User: One arginine catches my eye on the target, a bacterial DUF3501 domain-containing protein. It sits on a helix, and two side chains of my nanobody, a tyrosine and a glutamate, both reach for it. What would make this nanobody a better match for the site?
Target sequence: MKPVDRSELLDYVTYGEQRDEIRTAALRAKSVRRILVGEHFTFLFENRETVRYQIQEMMRAEQIVKEGDIQHELDTYNELIHPRGTLGCTLLIGIDDEAERDEKLRAWIGLNESIYAKMPDGSLVRPTWDPRQVGEGRLSSVQYLTFRLGDEAPTAIGIEMPGAESETELSKSQRDALRRDLTED
Starting nanobody sequence: QVQLVESGGGLVQAGGSLRLSCAASGFDFRLSVMAWYRQAPGKEREWVAAIVILVGETRYADSVKGRFTISRDNAKNTVYLQMNSLKPEDTAVYYCNVEPGGFRTPSKNYWGQGTQVTVSA

The predicted pose of the binder on its target:
């Protein structure tokens, strides 16, 4: 996928006039790009539409009009957009209780090495990540992953780490959405 | 060095509104999870809301859903908590919290000093 361009963004007044329609489409796009695995793990994929929506919502909510500030939002959110055959993924580890979160994030320090995408041919694809984002002794509750998948969407996403082992099969709509994102120029 | 500075607390009547701010520095704001917690006198600190800064995903405690909104301004490295329809049971010290993401700051919880919110009947 190509990054969102500045020319694709509406000013917040024009966006406000079209917001209900844009928001409905964007929320539907987000819903098929959210994959729940086990009790605590949410895998969030983004595309150009969901990124554009998020930027425009921020511009509206904070009344951002200066071109430098708009460019800052573009630069930030375009980090979620990857070339053909590759998807960026945000992993959220949702544990509300502070003590439980601290305990599990320490126990799960090696989580990223246990994540896989199961491909249609049964093979497993492992994500990559910047190793500097994993601290000493404790995992962050947000992890930024990159999956190099080629032109096929995975059939499942899972975790094989003992104590957190779980796998979720993707729906047809989830697979179709990710395949579209993977093959977009 | 991680710094979190809360502001916007005060005294308000039940049914009123307040907006809390948390100015953040010393870590990669964009890659972080930020949250609000609160602690009423004699009670344990409880989670209120969280936001994943980069993607804007939010979560809320059941007791505040529909009344509180967490948001952020990436250009100002600031997180907000808009509190509407305030109740006396919302009276607490509110703390800003961060779990820094990325690679420049240790992955652990950092806390602000807190700001007092008092809701009178």
């Amino acid at each position: 996928m190509k990054p969102v361009d500045r020319s694709e963004l509406l000013d917040y007044v024009t966006y406000g006039e079209q917001r209900d329609e844009i928001r409905t489409a964007a929320l539907r796009a987000k819903s098929v790009r959210r994959i729940l695995v086990g009790e605590h793990f949410t895998f969030l994929f983004e595309n150009r539409e969901t990124v554009r929506y998020q930027i425009q919502e921020m511009m509206r909510a904070e009344q951002i009009v200066k071109e430098g500030d708009i460019q800052h939002e573009l630069d930030t959110y375009n980090e979620l957009i990857h070339p053909r055959g590759t998807l960026g993924c945000t992993l959220l580890i949702g544990i509300d209780d502070e003590a439980e979160r601290d305990e599990k994030l320490r126990a799960w320090i090696g989580l990223n090495e246990s994540i896989y995408a199961k491909m249609p041919d049964g093979s497993l694809v492992r994500p990559t990540w910047d190793p500097r984002q994993v601290g000493e002794g404790r995992l962050s509750s947000v992890q930024y992953l990159t999956f190099r998948l080629g032109d096929e969407a995975p059939t499942a996403i899972g975790i094989e780490m003992p104590g957190a082992e779980s796998e979720t099969e993707l729906s047809k709509s989830q697979r179709d959405a990710l395949r579209r994102d993977l093959t977009e120029d | 060095q991680v710094q979190l500075v809360e502001s916007g607390g005060g005294l308000v009547q039940a049914g009123g509104s307040l907006r809390l701010s948390c100015a953040a520095s010393g870590f990669d704001f964009r890659l972080s999870v930020m949250a609000w917690y609160r602690q009423a006198p004699g009670k344990e600190r409880e989670w209120v809301a969280a936001i994943v800064i980069l993607v804007g995903e939010t979560r809320y405690a059941d007791s505040v859903k529909g009344r509180f909104t967490i948001s952020r301004d990436n250009a100002k490295n600031t997180v907000y908590l808009q509190m509407n329809s305030l109740k006396p049971e919302d009276t607490a010290v509110y703390y800003c919290n961060v779990e820094p993401g990325g690679f420049r700051t240790p992955s652990k919880n950092y806390w602000g000093q807190g700001t007092q919110v008092t809701v009178s009947a």

Reply: That is the target's Arg101, met by the binder's Tyr37 and Glu99. Numbers here simply count along each chain, not by an antibody scheme. Everything we discuss, structures and binding effects alike, is computed rather than measured, and could be wrong.

In the starting model, CDR3 faces the target's Arg101 and Arg138. CDR2 lies over a nonpolar patch that includes Leu92 and Val142, with charged target residues such as Arg34 and Asp96 around it. CDR1 sits near Glu79 and Tyr144. Propose changes, and we can compare each round with the running best.

User: Start with three together: I53V and E57D in CDR2, and G101R in CDR3. The binder's Glu57 forms a salt bridge with the target's Arg34 and packs against Leu44 and Leu92. Ile53 only grazes Tyr77, and Gly101 only grazes Ser140. How would the trio fare against the starting design?

Reply: Likely far worse, by prediction, so the starting design remains the running best. The model no longer settles on a pose, so no new contacts can be read. Aspartate keeps the charge of glutamate on a shorter side chain, which may weaken its reach to Arg34, but the three changes can't be separated.

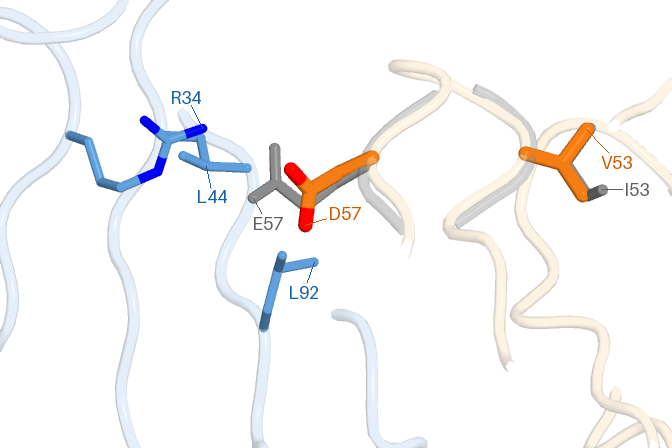
Close-up of I53V and E57D, with the old side chains gray, the new ones orange, and the target's Arg34, Leu44 and Leu92 blue. Each close-up shows one of several predicted models, with close polar atoms joined by dashes; a bond that most other predictions lack is treated as absent in the text.

User: Good or bad for binding: L31V in CDR1 with E99P and G101S in CDR3? Leu31 packs on the target's Tyr144 and hydrogen-bonds to it through its backbone. Glu99 has salt bridges to Arg101 and Arg138 and a hydrogen bond to Ser141. Gly101 lies close to Ser140 without much contact.

Reply: Bad, and by a wide margin in the predictions. The running best is unchanged. Again there is no dependable pose to inspect. Proline can't supply the negative charge that Glu99 offers two arginines, which is a plausible part of the loss, though the other two changes may share in it.

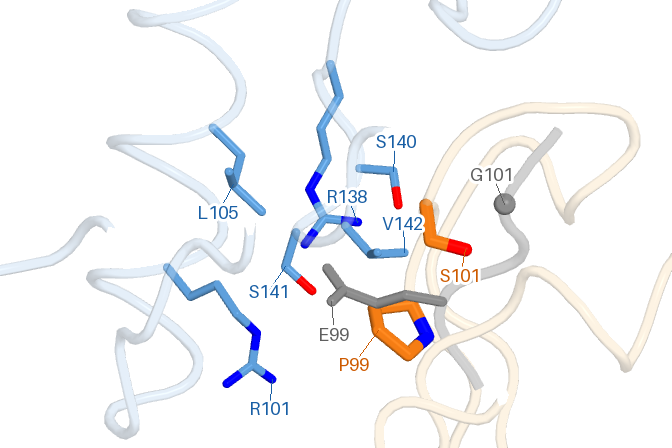
Close-up of E99P and G101S near the target's Arg101, Leu105, Arg138, Ser140, Ser141 and Val142.

User: Now a single change, P100N in CDR3. Pro100 has only slight contact with the target's Ser140. Which direction does the affinity move?

Reply: Downward, the model predicts, by a clear but not extreme amount. The running best stays put. Asn100 touches Ser140 as lightly as the proline did. The differences lie elsewhere: Leu54 loses its backbone hydrogen bond to Tyr77, Val55 its packing on Thr90, and Arg72 its packing on Met58. Nothing at position 100 itself explains the drop.

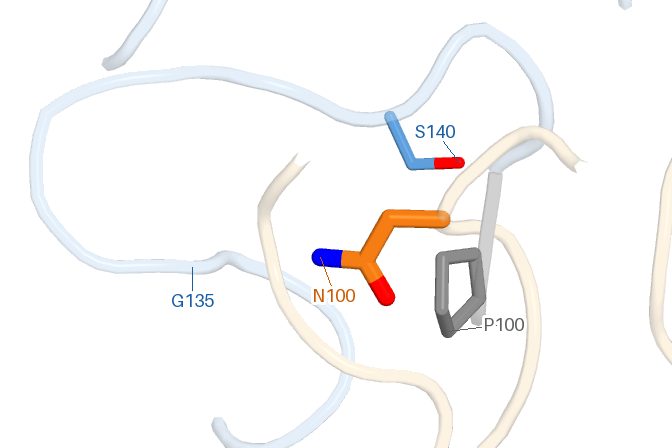
Close-up of P100N beside the target's Gly135 and Ser140.

User: Next, N109D, also in CDR3. Asn109 lies near the target's Arg101 and Arg138 but makes little of either. Would ordering it give me a better binder than I have now?

Reply: Yes, a better binder, by prediction, and Asp109 is carried forward in the new running best. The aspartate forms salt bridges with both Arg101 and Arg138. It also sits near the target's Glu98, a like charge, and Leu54's backbone hydrogen bond to Tyr77 is lost. The likely reason for the net gain is a negative charge placed between two positive ones.

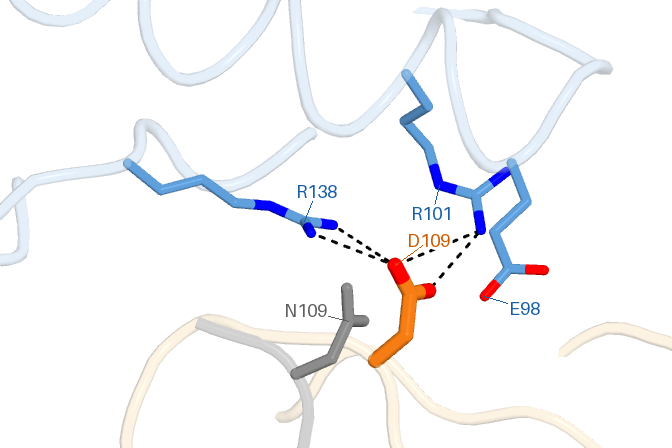
Close-up of N109D with the target's Glu98, Arg101 and Arg138.

User: L54Y, in CDR2. Leu54 packs against the target's Tyr77 and Tyr144. Could you give me your verdict: a help, a hindrance, or neither?

Reply: A hindrance, and a large one as modelled, so the running best holds. On paper Tyr54 looks busy: it packs on Thr76, Glu79, Leu80 and Tyr144 and hydrogen-bonds to Glu79. Glu57, however, loses its packing on Leu92. The added contacts don't explain the loss; one possibility is that tyrosine's polar hydroxyl suits this spot poorly.

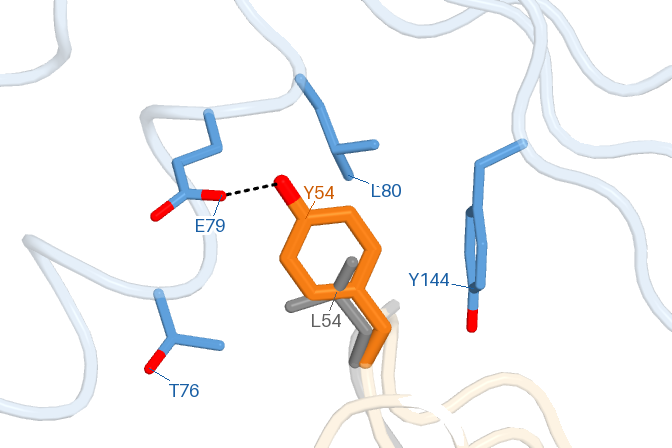
Close-up of L54Y with the target's Thr76, Glu79, Leu80 and Tyr144.

User: Three at once: L54Q and E57Y in CDR2, and F103M in CDR3. Leu54 rests on Tyr77 and Tyr144, Glu57 pairs with Arg34 and packs on Leu44 and Leu92, and Phe103 packs on the target's Arg132. How would that compare with the running best?

Reply: Likely far worse, the predictions say, and none of the three is kept. Gln54 packs on and hydrogen-bonds to Tyr144 but leaves Tyr77. Tyr57 keeps only Leu44. Met103 packs on Pro131 and Arg132 and gains a backbone-to-backbone hydrogen bond with Arg132. Losing the charge pair with Arg34 probably hurts, but the round doesn't isolate it.

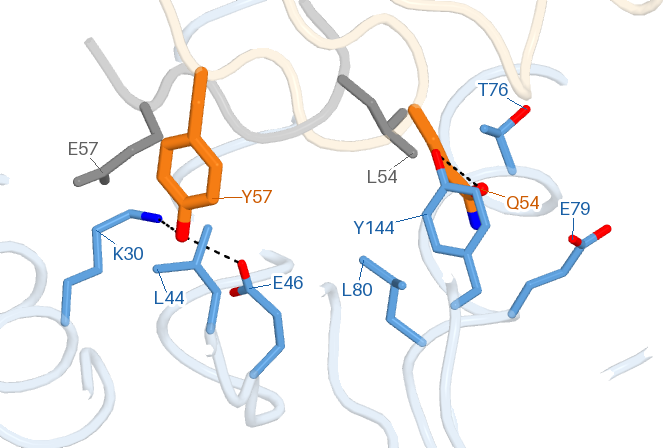
Close-up of L54Q and E57Y with the target's Lys30, Leu44, Glu46, Thr76, Glu79, Leu80 and Tyr144.

User: Then take position 57 alone: E57R. Glu57 still has its salt bridge to the target's Arg34 and its packing on Leu44 and Leu92. Good or bad for binding?

Reply: Bad, with a large predicted loss. Glu57 stays in the running best. The model finds no reliable pose for the variant, so its contacts can't be trusted. Since this change stands alone, the loss belongs to it, and the simplest inference is charge: an arginine here would face the target's Arg34, positive against positive.

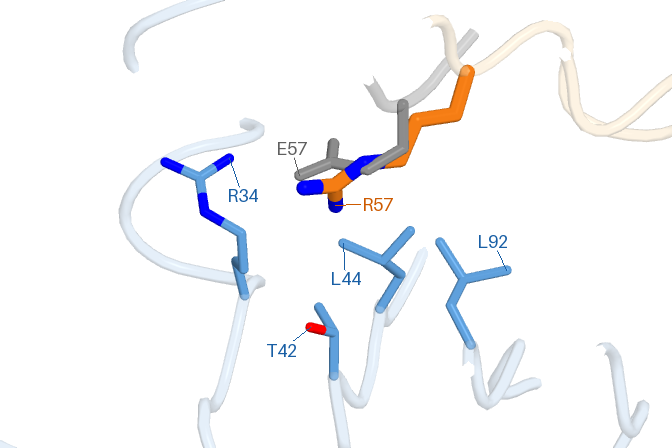
Close-up of E57R with the target's Arg34, Thr42, Leu44 and Leu92.

User: Position 99 alone, then: E99H. Glu99 has salt bridges to Arg101 and Arg138, and hydrogen bonds to Ser141's side chain and backbone. Which way does the affinity go?

Reply: Downward, by a plain margin in the model, so Glu99 remains. His99 still packs on and hydrogen-bonds to Ser141, but both salt bridges are gone. Histidine has no negative charge to offer the two arginines, which is the likely cost.

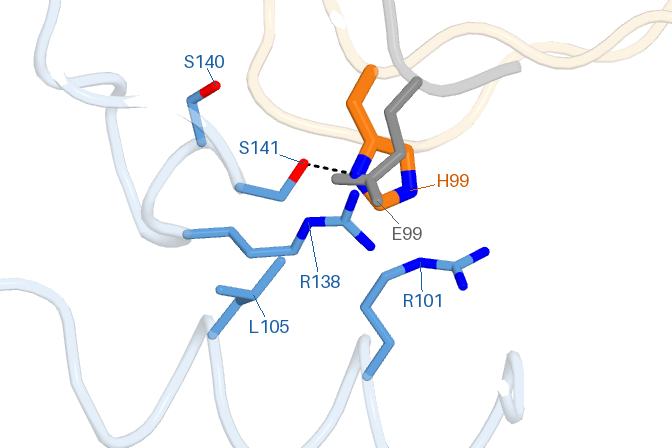
Close-up of E99H with the target's Arg101, Leu105, Arg138, Ser140 and Ser141.

User: R59L, at the end of CDR2. Arg59 forms a salt bridge with the target's Asp96 and packs on Gly94. Would this give me a better binder?

Reply: No, a much worse one, if the prediction holds, and the running best keeps Arg59. Leu59 makes no lasting contact with the target. Leucine carries no charge, so Asp96 probably loses its partner with nothing in exchange.

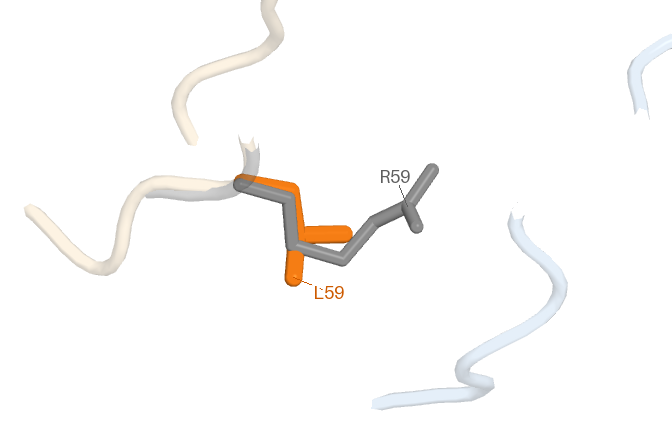
Close-up of R59L, with the old binder laid onto the new pose and no target residue near enough to be drawn.

User: A spread-out set: V52N in CDR2, with S107D and D109R in CDR3. Val52 packs on the target's Leu92 and Val142. Ser107 skims Arg138, Leu139 and Ser140. Asp109 has its salt bridges to Arg101 and Arg138, with Glu98 close by. Help, hindrance, or neither?

Reply: A hindrance, and a severe one by prediction; the running best is untouched. No pose emerges that can be relied on. Putting Arg109 opposite two target arginines is an obvious suspect, yet the round can't clear or convict any single change.

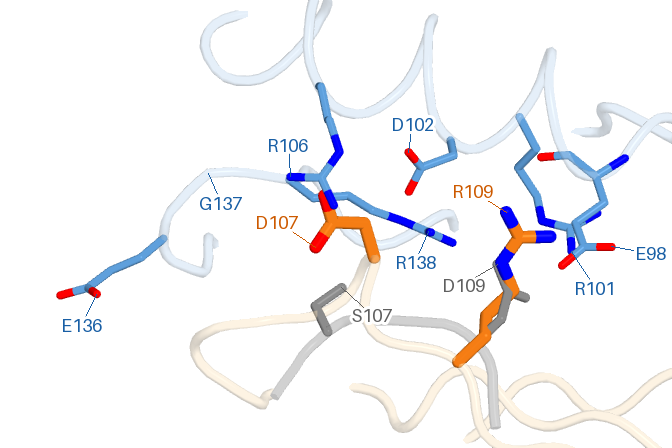
Close-up of S107D and D109R with the target's Glu98, Arg101, Asp102, Arg106, Glu136, Gly137 and Arg138.

User: Back to position 52 alone, with V52F. Val52 sits on the target's Leu92 and Val142. How would the phenylalanine fare against the running best?

Reply: Likely better, by prediction, and Phe52 joins Asp109 in the new running best. It packs on the same two residues. Nearby, Leu54 recovers its backbone hydrogen bond to Tyr77, Val55 packs on Leu92, and Asp73 packs on Glu62. A larger nonpolar side chain probably covers this nonpolar patch more fully.

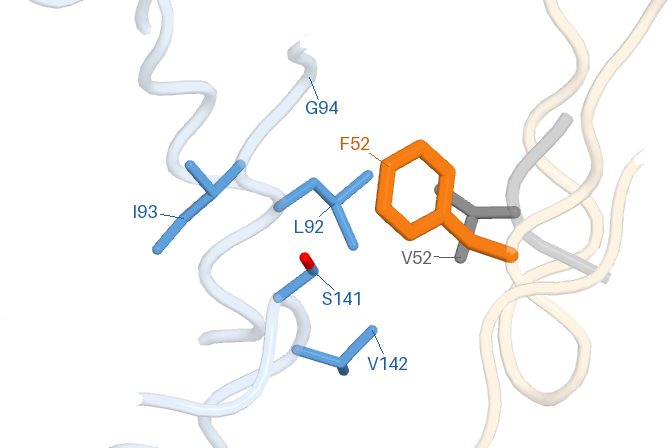
Close-up of V52F with the target's Leu92, Ile93, Gly94, Ser141 and Val142.

User: Three more together: L31R in CDR1, L54F in CDR2, and R104Y in CDR3. Leu31 packs on Tyr144. Leu54 packs on Tyr77 and Tyr144, with its backbone hydrogen bond to Tyr77. Arg104 has no lasting target contact. Good or bad?

Reply: Good, according to the model, and all three changes are carried forward. Arg31 forms a salt bridge with the target's Glu79. Phe54 keeps its old contacts and adds Thr76 and Leu80, and Tyr104 packs on Arg132. Phe52 also reaches Ile93, while Arg30 drops a hydrogen bond to Thr76. Opposite charges at Glu79 and a larger nonpolar surface at 54 both fit the gain, but the round doesn't divide the credit.

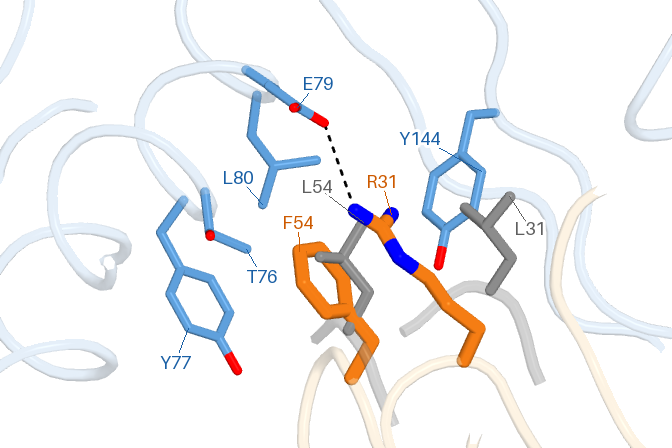
Close-up of L31R and L54F with the target's Thr76, Tyr77, Glu79, Leu80 and Tyr144.

User: Test position 104 by itself: Y104G. Tyr104 packs on the target's Arg132. Which direction?

Reply: Nowhere much; the predicted affinity stays about where it was, and the running best keeps Tyr104. Gly104 makes no steady contact. Ser107 trades a hydrogen bond to Leu139's backbone for one to Ser140. The tyrosine's packing on Arg132 therefore seems to add little.

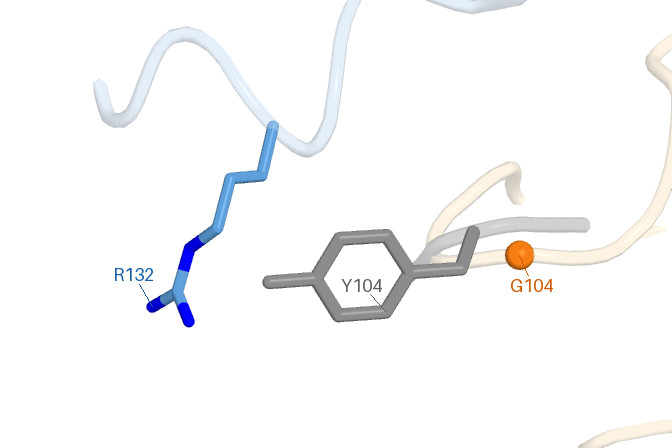
Close-up of Y104G beside the target's Arg132.

User: And Y104W, which replaces the same Arg132 contact with a bigger aromatic? Is that a better binder?

Reply: No, an equivalent one, as far as the prediction can tell, so Tyr104 stays. Trp104 doesn't hold a steady contact with Arg132 or anything else on the target. Side-chain size appears to matter little here.

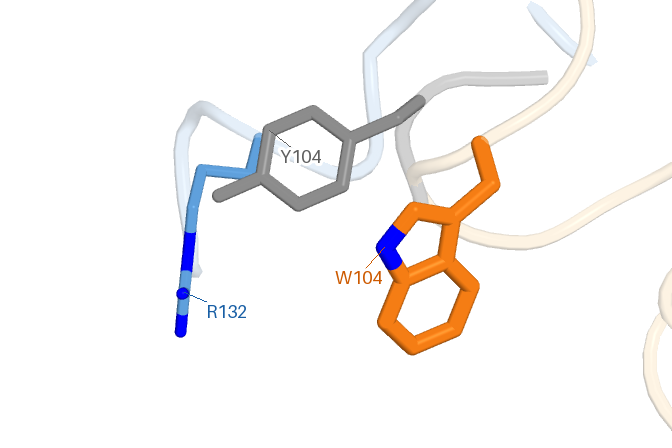
Close-up of Y104W beside the target's Arg132.

User: R59K. Arg59 has its salt bridge to Asp96 and packs on Gly94. Your verdict?

Reply: Neither a help nor a hindrance, really, by prediction; Arg59 is retained. Lys59 keeps the salt bridge but not the packing on Gly94. Farther off, Phe52 leaves Ile93, and Glu99 swaps its salt bridge with Arg101 for packing on Ser141 and a hydrogen bond to that residue's backbone. Keeping a positive charge opposite Asp96 likely accounts for the even result.

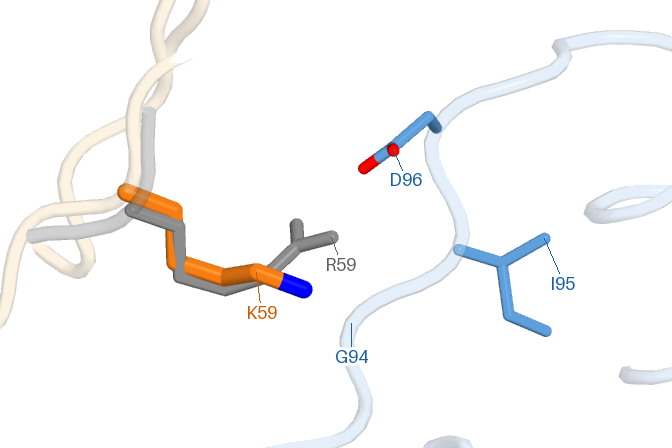
Close-up of R59K with the target's Gly94, Ile95 and Asp96.

User: Now V55N and E57W in CDR2, with F103W in CDR3. Val55 packs on Leu44, Thr90 and Leu92. Glu57 has salt bridges to Lys30 and Arg34 and packs on Leu44 and Leu92. Phe103 packs on Asp130, Arg132 and Gln133. How does the set compare?

Reply: Likely far worse than the running best, which the model leaves in place. Asn55 has only loose contact with its surroundings, and Trp57 packs on Leu92 alone, with both salt bridges gone. Trp103 touches the same residues as Phe103. The lost charge pairs are a likely contributor, though the changes came as a set.

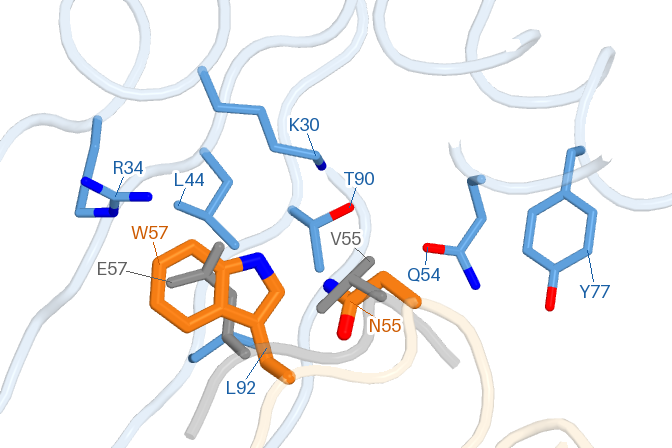
Close-up of V55N and E57W with the target's Lys30, Arg34, Leu44, Gln54, Tyr77, Thr90 and Leu92.

User: R31Y in CDR1, with F52R and F54Y in CDR2: good or bad? Arg31 pairs with Glu79. Phe52 packs on Leu92, Ile93 and Val142. Phe54 packs on Thr76, Tyr77, Leu80 and Tyr144, and its backbone hydrogen-bonds to Tyr77.

Reply: Bad, with a large predicted drop, and nothing is carried over. The variant has no trustworthy pose. A charged arginine at 52 would be a poor match for Leu92, Ile93 and Val142, which may be part of the trouble, but the blame can't be assigned.

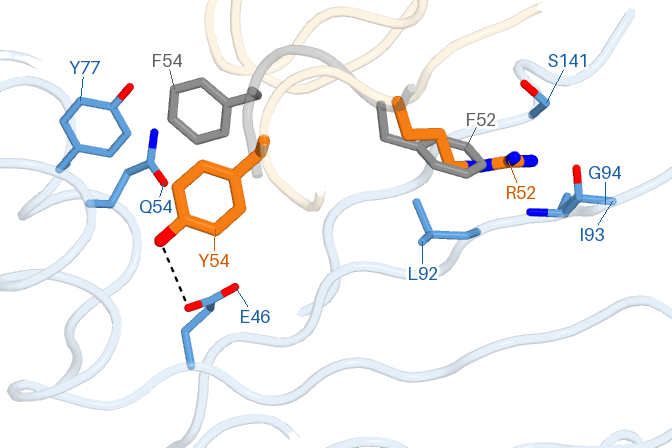
Close-up of F52R and F54Y with the target's Glu46, Gln54, Tyr77, Leu92, Ile93, Gly94 and Ser141.

User: R31Y again, this time with F54L and S107A. Arg31 and Phe54 have the contacts just described. Ser107 packs on Arg138, hydrogen-bonds to it through both backbone and side chain, and reaches Leu139's backbone. Which way does affinity move?

Reply: Downward, plainly, in the prediction, so the running best stands. Tyr31 hydrogen-bonds to Glu79 and packs on Tyr144, but the salt bridge is gone. Leu54 loses Thr76 and Leu80, and Ala107 has no steady contact. Arg30 regains its hydrogen bond to Thr76, while Phe52 leaves Ile93. Alanine's lack of a polar side-chain group may contribute, but the three effects are mixed.

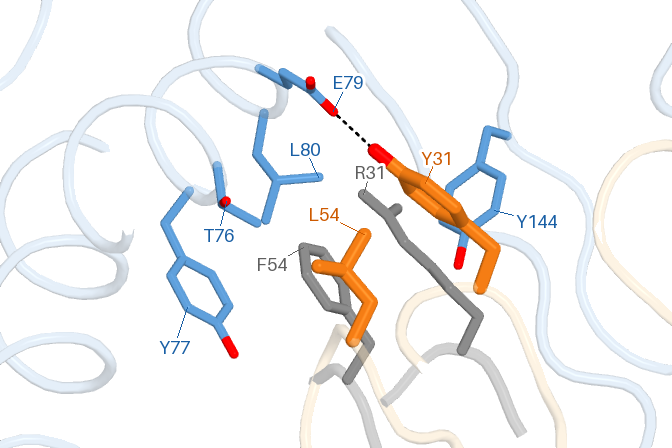
Close-up of R31Y and F54L with the target's Thr76, Tyr77, Glu79, Leu80 and Tyr144.

User: Which design comes out on top overall?

Reply: The one carrying L31R, V52F, L54F, R104Y and N109D. It is predicted to bind far better than the starting nanobody, and its modelled interface is confident. Whether it really binds is unknown.
Final nanobody sequence: QVQLVESGGGLVQAGGSLRLSCAASGFDFRRSVMAWYRQAPGKEREWVAAIFIFVGETRYADSVKGRFTISRDNAKNTVYLQMNSLKPEDTAVYYCNVEPGGFYTPSKDYWGQGTQVTVSA

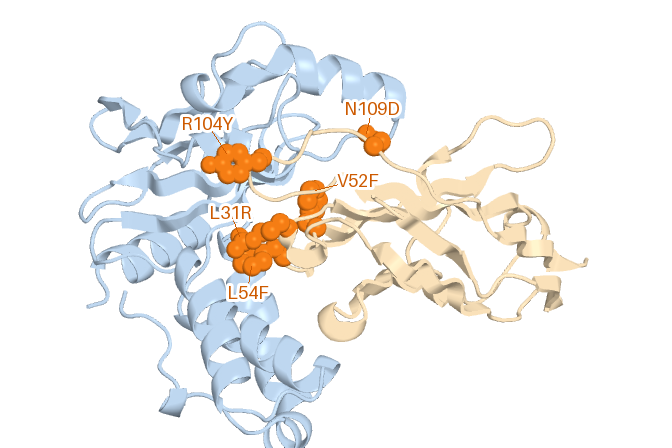
The whole final complex, with the target pale blue, the binder pale orange, and the side chains that differ from the start shown as orange spheres.

User: So what does this target want from a binder?

Reply: The predictions favor matched charges around a nonpolar center. In CDR3, they favor negative side chains at 99 and 109, facing the target's Arg101 and Arg138. In CDR2, they favor glutamate at 57, near Lys30 and Arg34, and a positive side chain at 59 for Asp96, where lysine does about as well as arginine.

For the center, they favor phenylalanine at 52, over Leu92 and Val142. At 54 a nonpolar side chain looks best: tyrosine alone was costly, while phenylalanine's benefit was seen only alongside other changes. Arginine at 31, opposite Glu79, is promising on the same terms. Val55 and Ser107 also look worth keeping, though their replacements were tested only in groups.

Position 104 is tolerant, with tyrosine, glycine and tryptophan nearly equal. Pro100 is better left alone, even though its contacts don't say why. The things to avoid are a reversed charge at 57, an uncharged side chain at 59, and the loss of negative charge at 99. Positions 53, 101 and 103 remain open, since they changed only in company.